The target is an HK97-gp10 family putative phage morphogenesis protein from Bacillus toyonensis.

Target sequence: MGRGSFRIKMNGQKKLALKFRNMTAETNRKVKESTRKHTYMMEREAKIMAPYDTGHLKRSIHSSFHNGGLTGIVTVGAFYGVYLEFGTRYMRPQPFLFPSFLIAKAAYLRDLESIIRRIDD

Starting nanobody, numbered sequentially along the chain: EVQLVESGGGLVQAGGSLRLSCAASGSTFSTSYVGWYRQAPGKQRVVVASISPDGSAAYSNSVKGRFTISRDNAKNTVYLQMNSLKPEDTAVYYCWLITENDELYWGQGTQVTVSS

Backbone model:
Amino acid sequence: MGRGSFRIKMNGQKKLALKFRNMTAETNRKVKESTRKHTYMMEREAKIMAPYDTGHLKRSIHSSFHNGGLTGIVTVGAFYGVYLEFGTRYMRPQPFLFPSFLIAKAAYLRDLESIIRRIDD
Amino acid sequence: EVQLVESGGGLVQAGGSLRLSCAASGSTFSTSYVGWYRQAPGKQRVVVASISPDGSAAYSNSVKGRFTISRDNAKNTVYLQMNSLKPEDTAVYYCWLITENDELYWGQGTQVTVSS
Repeated sequence: MGRGSFRIKMNGQKKLALKFRNMTAETNRKVKESTRKHTYMMEREAKIMAPYDTGHLKRSIHSSFHNGGLTGIVTVGAFYGVYLEFGTRYMRPQPFLFPSFLIAKAAYLRDLESIIRRIDD
Repeated sequence: EVQLVESGGGLVQAGGSLRLSCAASGSTFSTSYVGWYRQAPGKQRVVVASISPDGSAAYSNSVKGRFTISRDNAKNTVYLQMNSLKPEDTAVYYCWLITENDELYWGQGTQVTVSS
């Protein structure tokens, strides 16, 4: 946790742990590929929505991967990113990360559901 | 199941305005996030605008100040008012909707062409 930074996680392992009793190497690879794809999608869209004239803000938005690639995180490193996302008593919110997350999350969950269905077969 | 039908696209001169509409079927509209993406020829589909169930709007930097997203929950319709249009706004515009259960739906798209 950095000062002023905030982040959103794309966690495939947690979403699947309650539903999988056995996960093959191929299923694990598919989950990792989906996690990477949708984490980068969230980063790209967050950069597109990041407020104008904040090249520093855009450069501070980055993806990282954890748990062997089953967890993706998009982090906003610029100190003022939290104030832009959530607003202040004097400034309306200018959200850029949360809207990007919603679309990426929906696509990601759809992928995970497809992977789960193939396991049930 | 939700179906989304876009309308309002067309040909307009630079500096002009268009208003896009997207009508949603089904009863989940009022609790859904809705918005717009666009896809220019040969390019990836990119976000334009979103609006939350309670009306909080967000915009890409390229359209901020020129485009306004709004919703009418009584009509199950989301709108995109596009002012001061530029040739670079030329694209197929897609409506999208995400339900409270994280189900993503897309419309078929409506063409917007801005001539110089």

Every structure and binding effect here comes from computational prediction, not measurement.

## Design 1: Y59W and L104A

Y59W enlarges an aromatic in the binder's CDR2, and L104A shortens a CDR3 side chain. The starting nanobody has no reliable pose, so neither old residue has known contacts. The pair underperforms the start in silico. Its placement is also uncertain, leaving no contacts to explain the result.

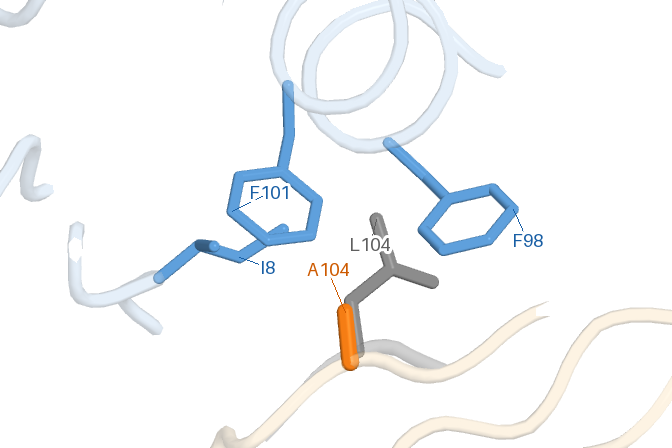
L104A near target Ile8, Phe98 and Phe101, with the old binder laid onto the new pose (old side chain gray, new orange, target residues blue). Dashes in these pictures mark polar contacts in a single prediction; the text goes by what most predictions agree on, which may be fewer bonds.

## Design 2: S50V and A58S

Again from the start, S50V replaces a small polar CDR2 residue with a branched hydrophobe, while A58S adds a hydroxyl nearby. Neither old residue has a trustworthy partner.

This design outperforms the start in silico and becomes the current lead. A defined pose emerges: Val50 rests against target Pro99, and Ser58 hydrogen-bonds to the backbone of target Pro95, in a loop. A nonpolar contact beside a directional bond may settle the binder, though the swaps cannot be credited separately.

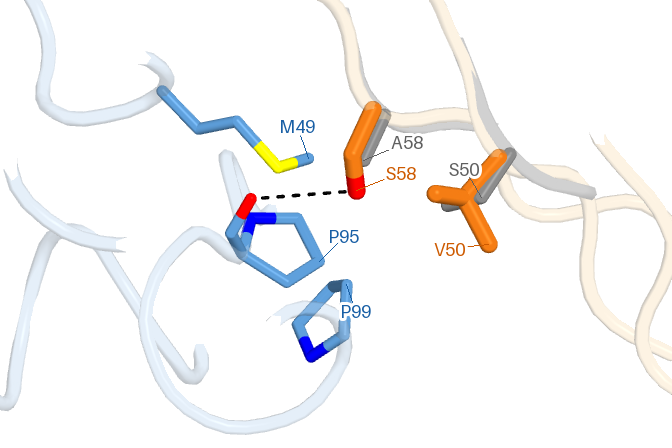
A58S and S50V with target Met49, Pro95 and Pro99.

## Design 3: Y33R and D102Y

Y33R puts a charge in CDR1, where Tyr33 lies against the target's helical Phe98 and Leu102. D102Y replaces the CDR3 aspartate that contacts target Leu109 and forms a salt bridge with target Lys105.

In silico, the pair underperforms the current lead by a wide margin, and the pose becomes unreliable. Arginine probably suits the nonpolar patch poorly, and tyrosine cannot form the salt bridge. Either could be responsible.

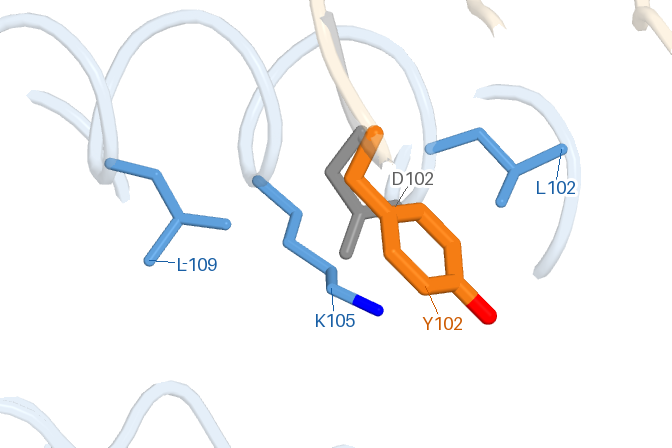
D102Y laid onto the earlier pose, with target Leu102, Lys105 and Leu109.

## Design 4: S58A and T99D

S58A removes the hydroxyl bonded to target Pro95. T99D adds a charge at the binder's Thr99, a CDR3 residue with no consistent target contact.

The design underperforms badly in silico and cannot be placed with confidence. Losing the hydrogen bond is a plausible cause, but the new aspartate may also contribute.

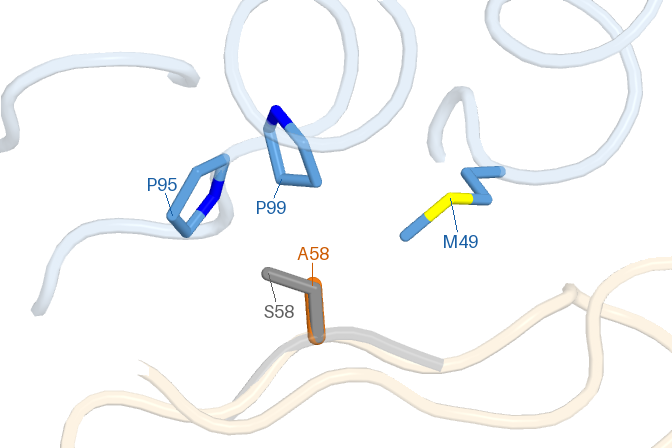
S58A laid onto the earlier pose, with target Met49, Pro95 and Pro99.

## Design 5: Y33F

Y33F takes the hydroxyl off the binder ring that meets target Phe98 and Leu102. The result is about level with the current lead in silico, and the swap is not kept. Phe33 touches the same two residues, suggesting that the ring does the work and the hydroxyl is dispensable.

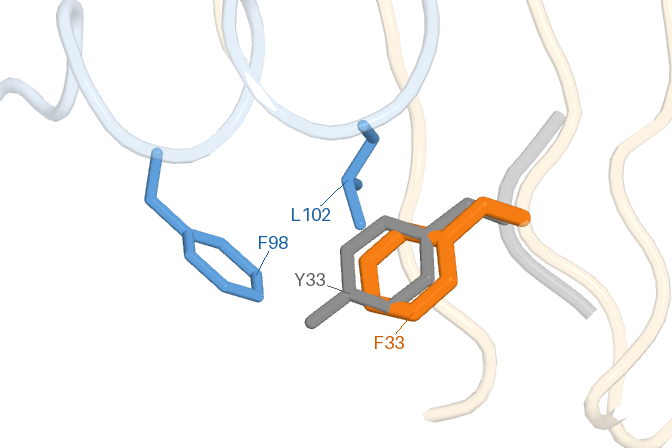
Y33F with target Phe98 and Leu102.

## Design 6: S58M

S58M substitutes a long, nonpolar side chain for the serine bonded to the backbone of target Pro95. On its own, this swap underperforms in silico and leaves the pose uncertain. Methionine cannot donate that hydrogen bond and may crowd the loop, so a small donor seems to fit better.

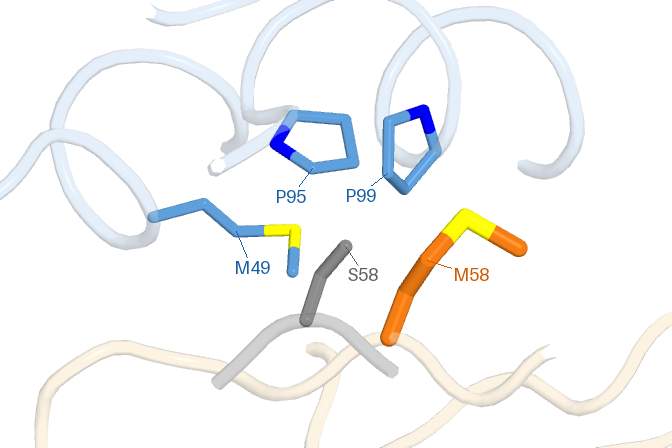
S58M with target Met49, Pro95 and Pro99.

## Design 7: I98T and D102P

Both swaps fall in CDR3. The binder's Ile98 nestles against target Leu102, Ile103 and Ala106, while its Asp102 pairs with target Lys105 and touches Leu109.

Together they underperform the current lead in silico, with no dependable pose. Threonine offers the helix less hydrophobic surface, and proline removes the charge while constraining the loop. Their shares of the loss are unresolved.

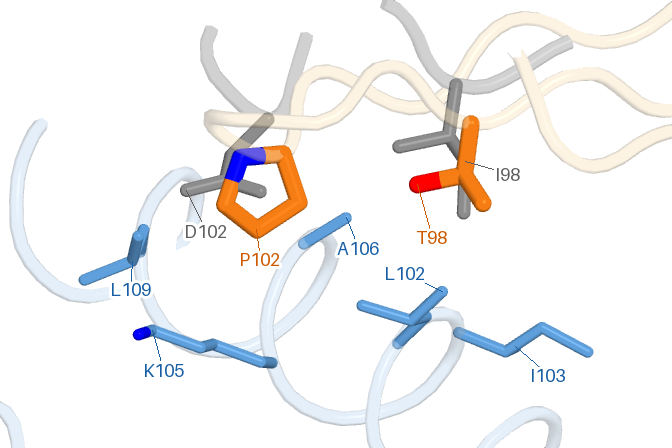
D102P and I98T with target Leu102, Ile103, Lys105, Ala106 and Leu109.

## Design 8: Y59D

Y59D puts a short acid in place of a CDR2 tyrosine that only grazes target Met49. It underperforms sharply in silico, and the binder loses its defined placement. So faint a contact does not explain so large a drop. The tyrosine may support the binder's own structure, or a charge may be unwelcome here.

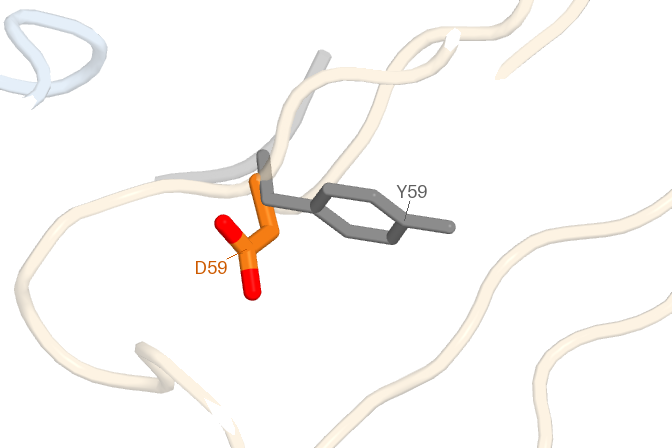
Y59D, with no target residue close enough to draw.

## Design 9: Y33M and Y59W

Y33M trades the ring against target Phe98 and Leu102 for a flexible chain. Y59W enlarges the binder residue that brushes target Met49.

The combination underperforms in silico and yields no trustworthy pose. Methionine may cover the patch less well than a flat ring, although the tryptophan clouds that reading.

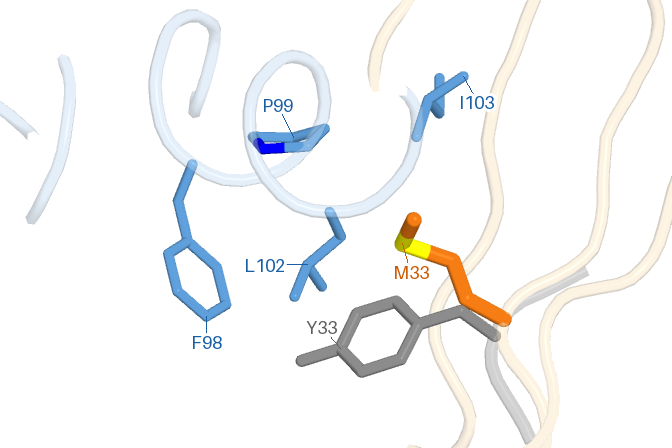
Y33M with target Phe98, Pro99, Leu102 and Ile103.

## Design 10: Y33T and Y59D

Y33T shrinks the binder's contact with target Phe98 and Leu102, and Y59D again replaces the tyrosine skimming target Met49.

This pair heavily underperforms the current lead in silico, and its pose is unresolved. Y59D alone already causes a large drop, so little can be concluded about the threonine.

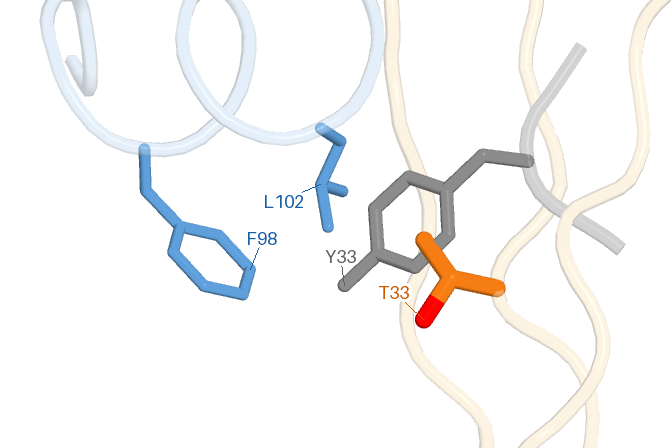
Y33T with target Phe98 and Leu102.

## Design 11: L104S

The binder's Leu104, in CDR3, leans on target Ala106 and hydrogen-bonds through its backbone to target Arg110. L104S makes it small and polar.

The swap underperforms in silico, without a reliable pose. Serine retains the backbone atoms needed for that bond, so the loss probably reflects the missing hydrophobic side chain.

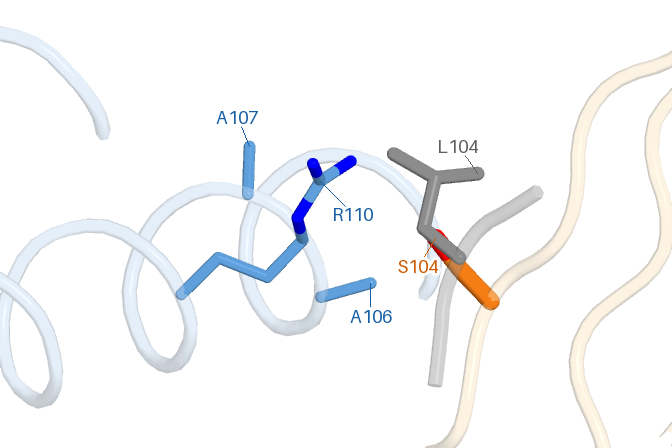
L104S with target Ala106, Ala107 and Arg110.

## Design 12: Y59W and W96I

Y59W enlarges the tyrosine at the edge of target Met49. W96I reduces the bulky tryptophan at the base of CDR3, which presses against target Ile103.

The pair outperforms the current lead in silico, and both swaps carry forward. Trp59 only brushes target Ile48 and Met49, while Ile96 keeps the Ile103 contact. The smaller hydrophobe may sit more comfortably against the helix, but this design does not separate the two effects.

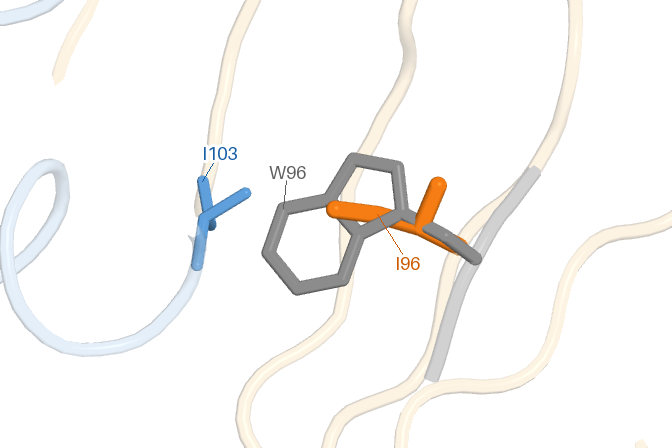
W96I with target Ile103.

## Design 13: S56V

S56V places a branched hydrophobe at a CDR2 position where serine has no lasting contact with the target. It outperforms design 12 in silico and becomes the current lead. Val56 now rests on target Pro95, whose backbone already bonds to the binder's Ser58. Covering the proline's nonpolar ring likely adds a second hold on this loop.

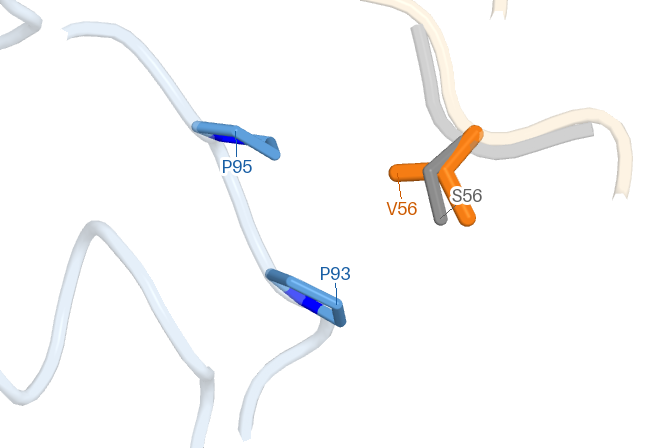
S56V with target Pro93 and Pro95.

## Design 14: S58H and I98G

S58H puts a ring in place of the serine bonded to target Pro95. I98G removes the binder side chain lying against target Leu102 and Ile103.

The design underperforms by a large margin in silico, and no convincing pose remains. Histidine may be too bulky to reproduce the bond, while glycine gives up hydrophobic packing and loosens CDR3. Either may account for the drop.

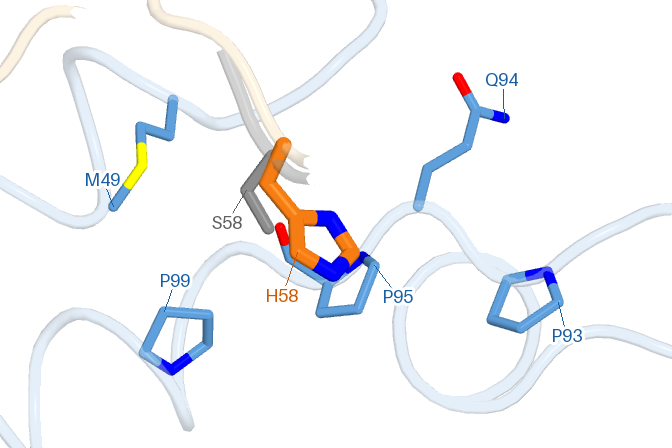
S58H laid onto the earlier pose, with target Met49, Pro93, Gln94, Pro95 and Pro99.

## Design 15: V56M and W59I

V56M lengthens the binder side chain on target Pro95. W59I replaces the ring that skims target Ile48 and Met49 with an aliphatic group.

In silico this roughly matches the current lead, which stays. Met56 reaches target Pro93 as well as Pro95, and Ile59 keeps both light contacts, but the binder's Lys64 loses its hydrogen bond to target Gln94. The gain and loss may cancel.

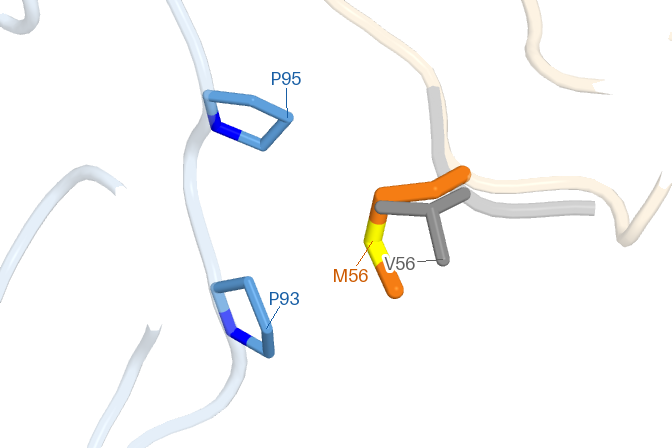
V56M with target Pro93 and Pro95.

## Design 16: W59Y

W59Y restores the original tyrosine where the binder's Trp59 grazes target Ile48 and Met49. The design holds about even with the current lead in silico and is not adopted. Tyr59 makes the same faint contacts. Since the two rings appear interchangeable here, W96I is the likelier source of the gain in design 12.

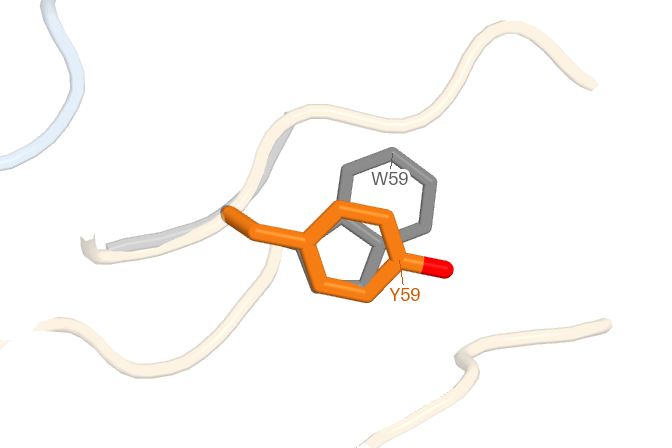
W59Y, with no target residue near enough to draw.

## What the predictions favor

The best overall is design 13, carrying S50V, S56V, A58S, Y59W and W96I. It far outperforms the start in silico, although its predicted interface is only moderately confident.

Final sequence: EVQLVESGGGLVQAGGSLRLSCAASGSTFSTSYVGWYRQAPGKQRVVVAVISPDGVASWSNSVKGRFTISRDNAKNTVYLQMNSLKPEDTAVYYCILITENDELYWGQGTQVTVSS

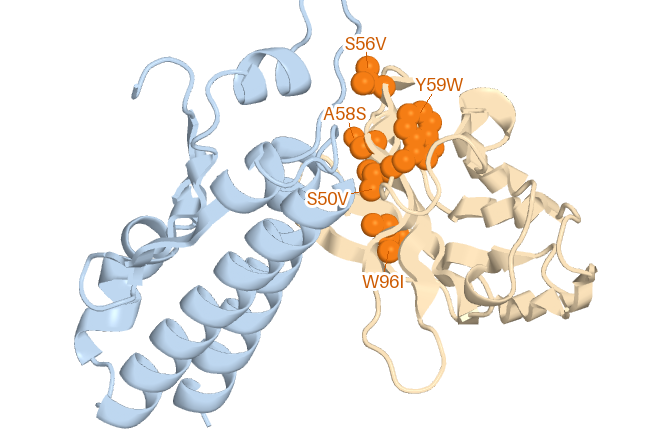
The whole final complex, with the target pale blue, the binder pale orange and side chains that differ from the start as orange spheres.

Along the target helix bearing Phe98, Leu102 and Ile103, the predictions favor hydrophobic binder residues: tyrosine or phenylalanine at 33, and isoleucine at 96 and 98. Farther along, binder Leu104 meets target Ala107 in the final model, and binder Asp102 pairs with target Lys105. Support for Ile98 and Asp102 comes only from paired swaps.

At the target's Pro95 loop, they favor a small hydrogen-bond donor at binder position 58, namely serine, and a hydrophobe such as valine at 56. Val50 belongs to the favored design but is never tested alone.

The binder's framework also contributes, though no swap probes it. Tyr37 hydrogen-bonds to target Glu45, Val47 lies against target Glu45, Ile48 and Met49, Asn61 bonds to the backbone of target Ile48 and Ala50, and Lys64 bonds to target Gln94.

Binder position 59 appears to accept tyrosine, tryptophan or isoleucine. The single swaps that the predictions disfavor are aspartate at 59, methionine at 58 and serine at 104. With less certainty, they also argue against losing the ring at 33, the hydrophobic bulk at 98 or the negative charge at 102.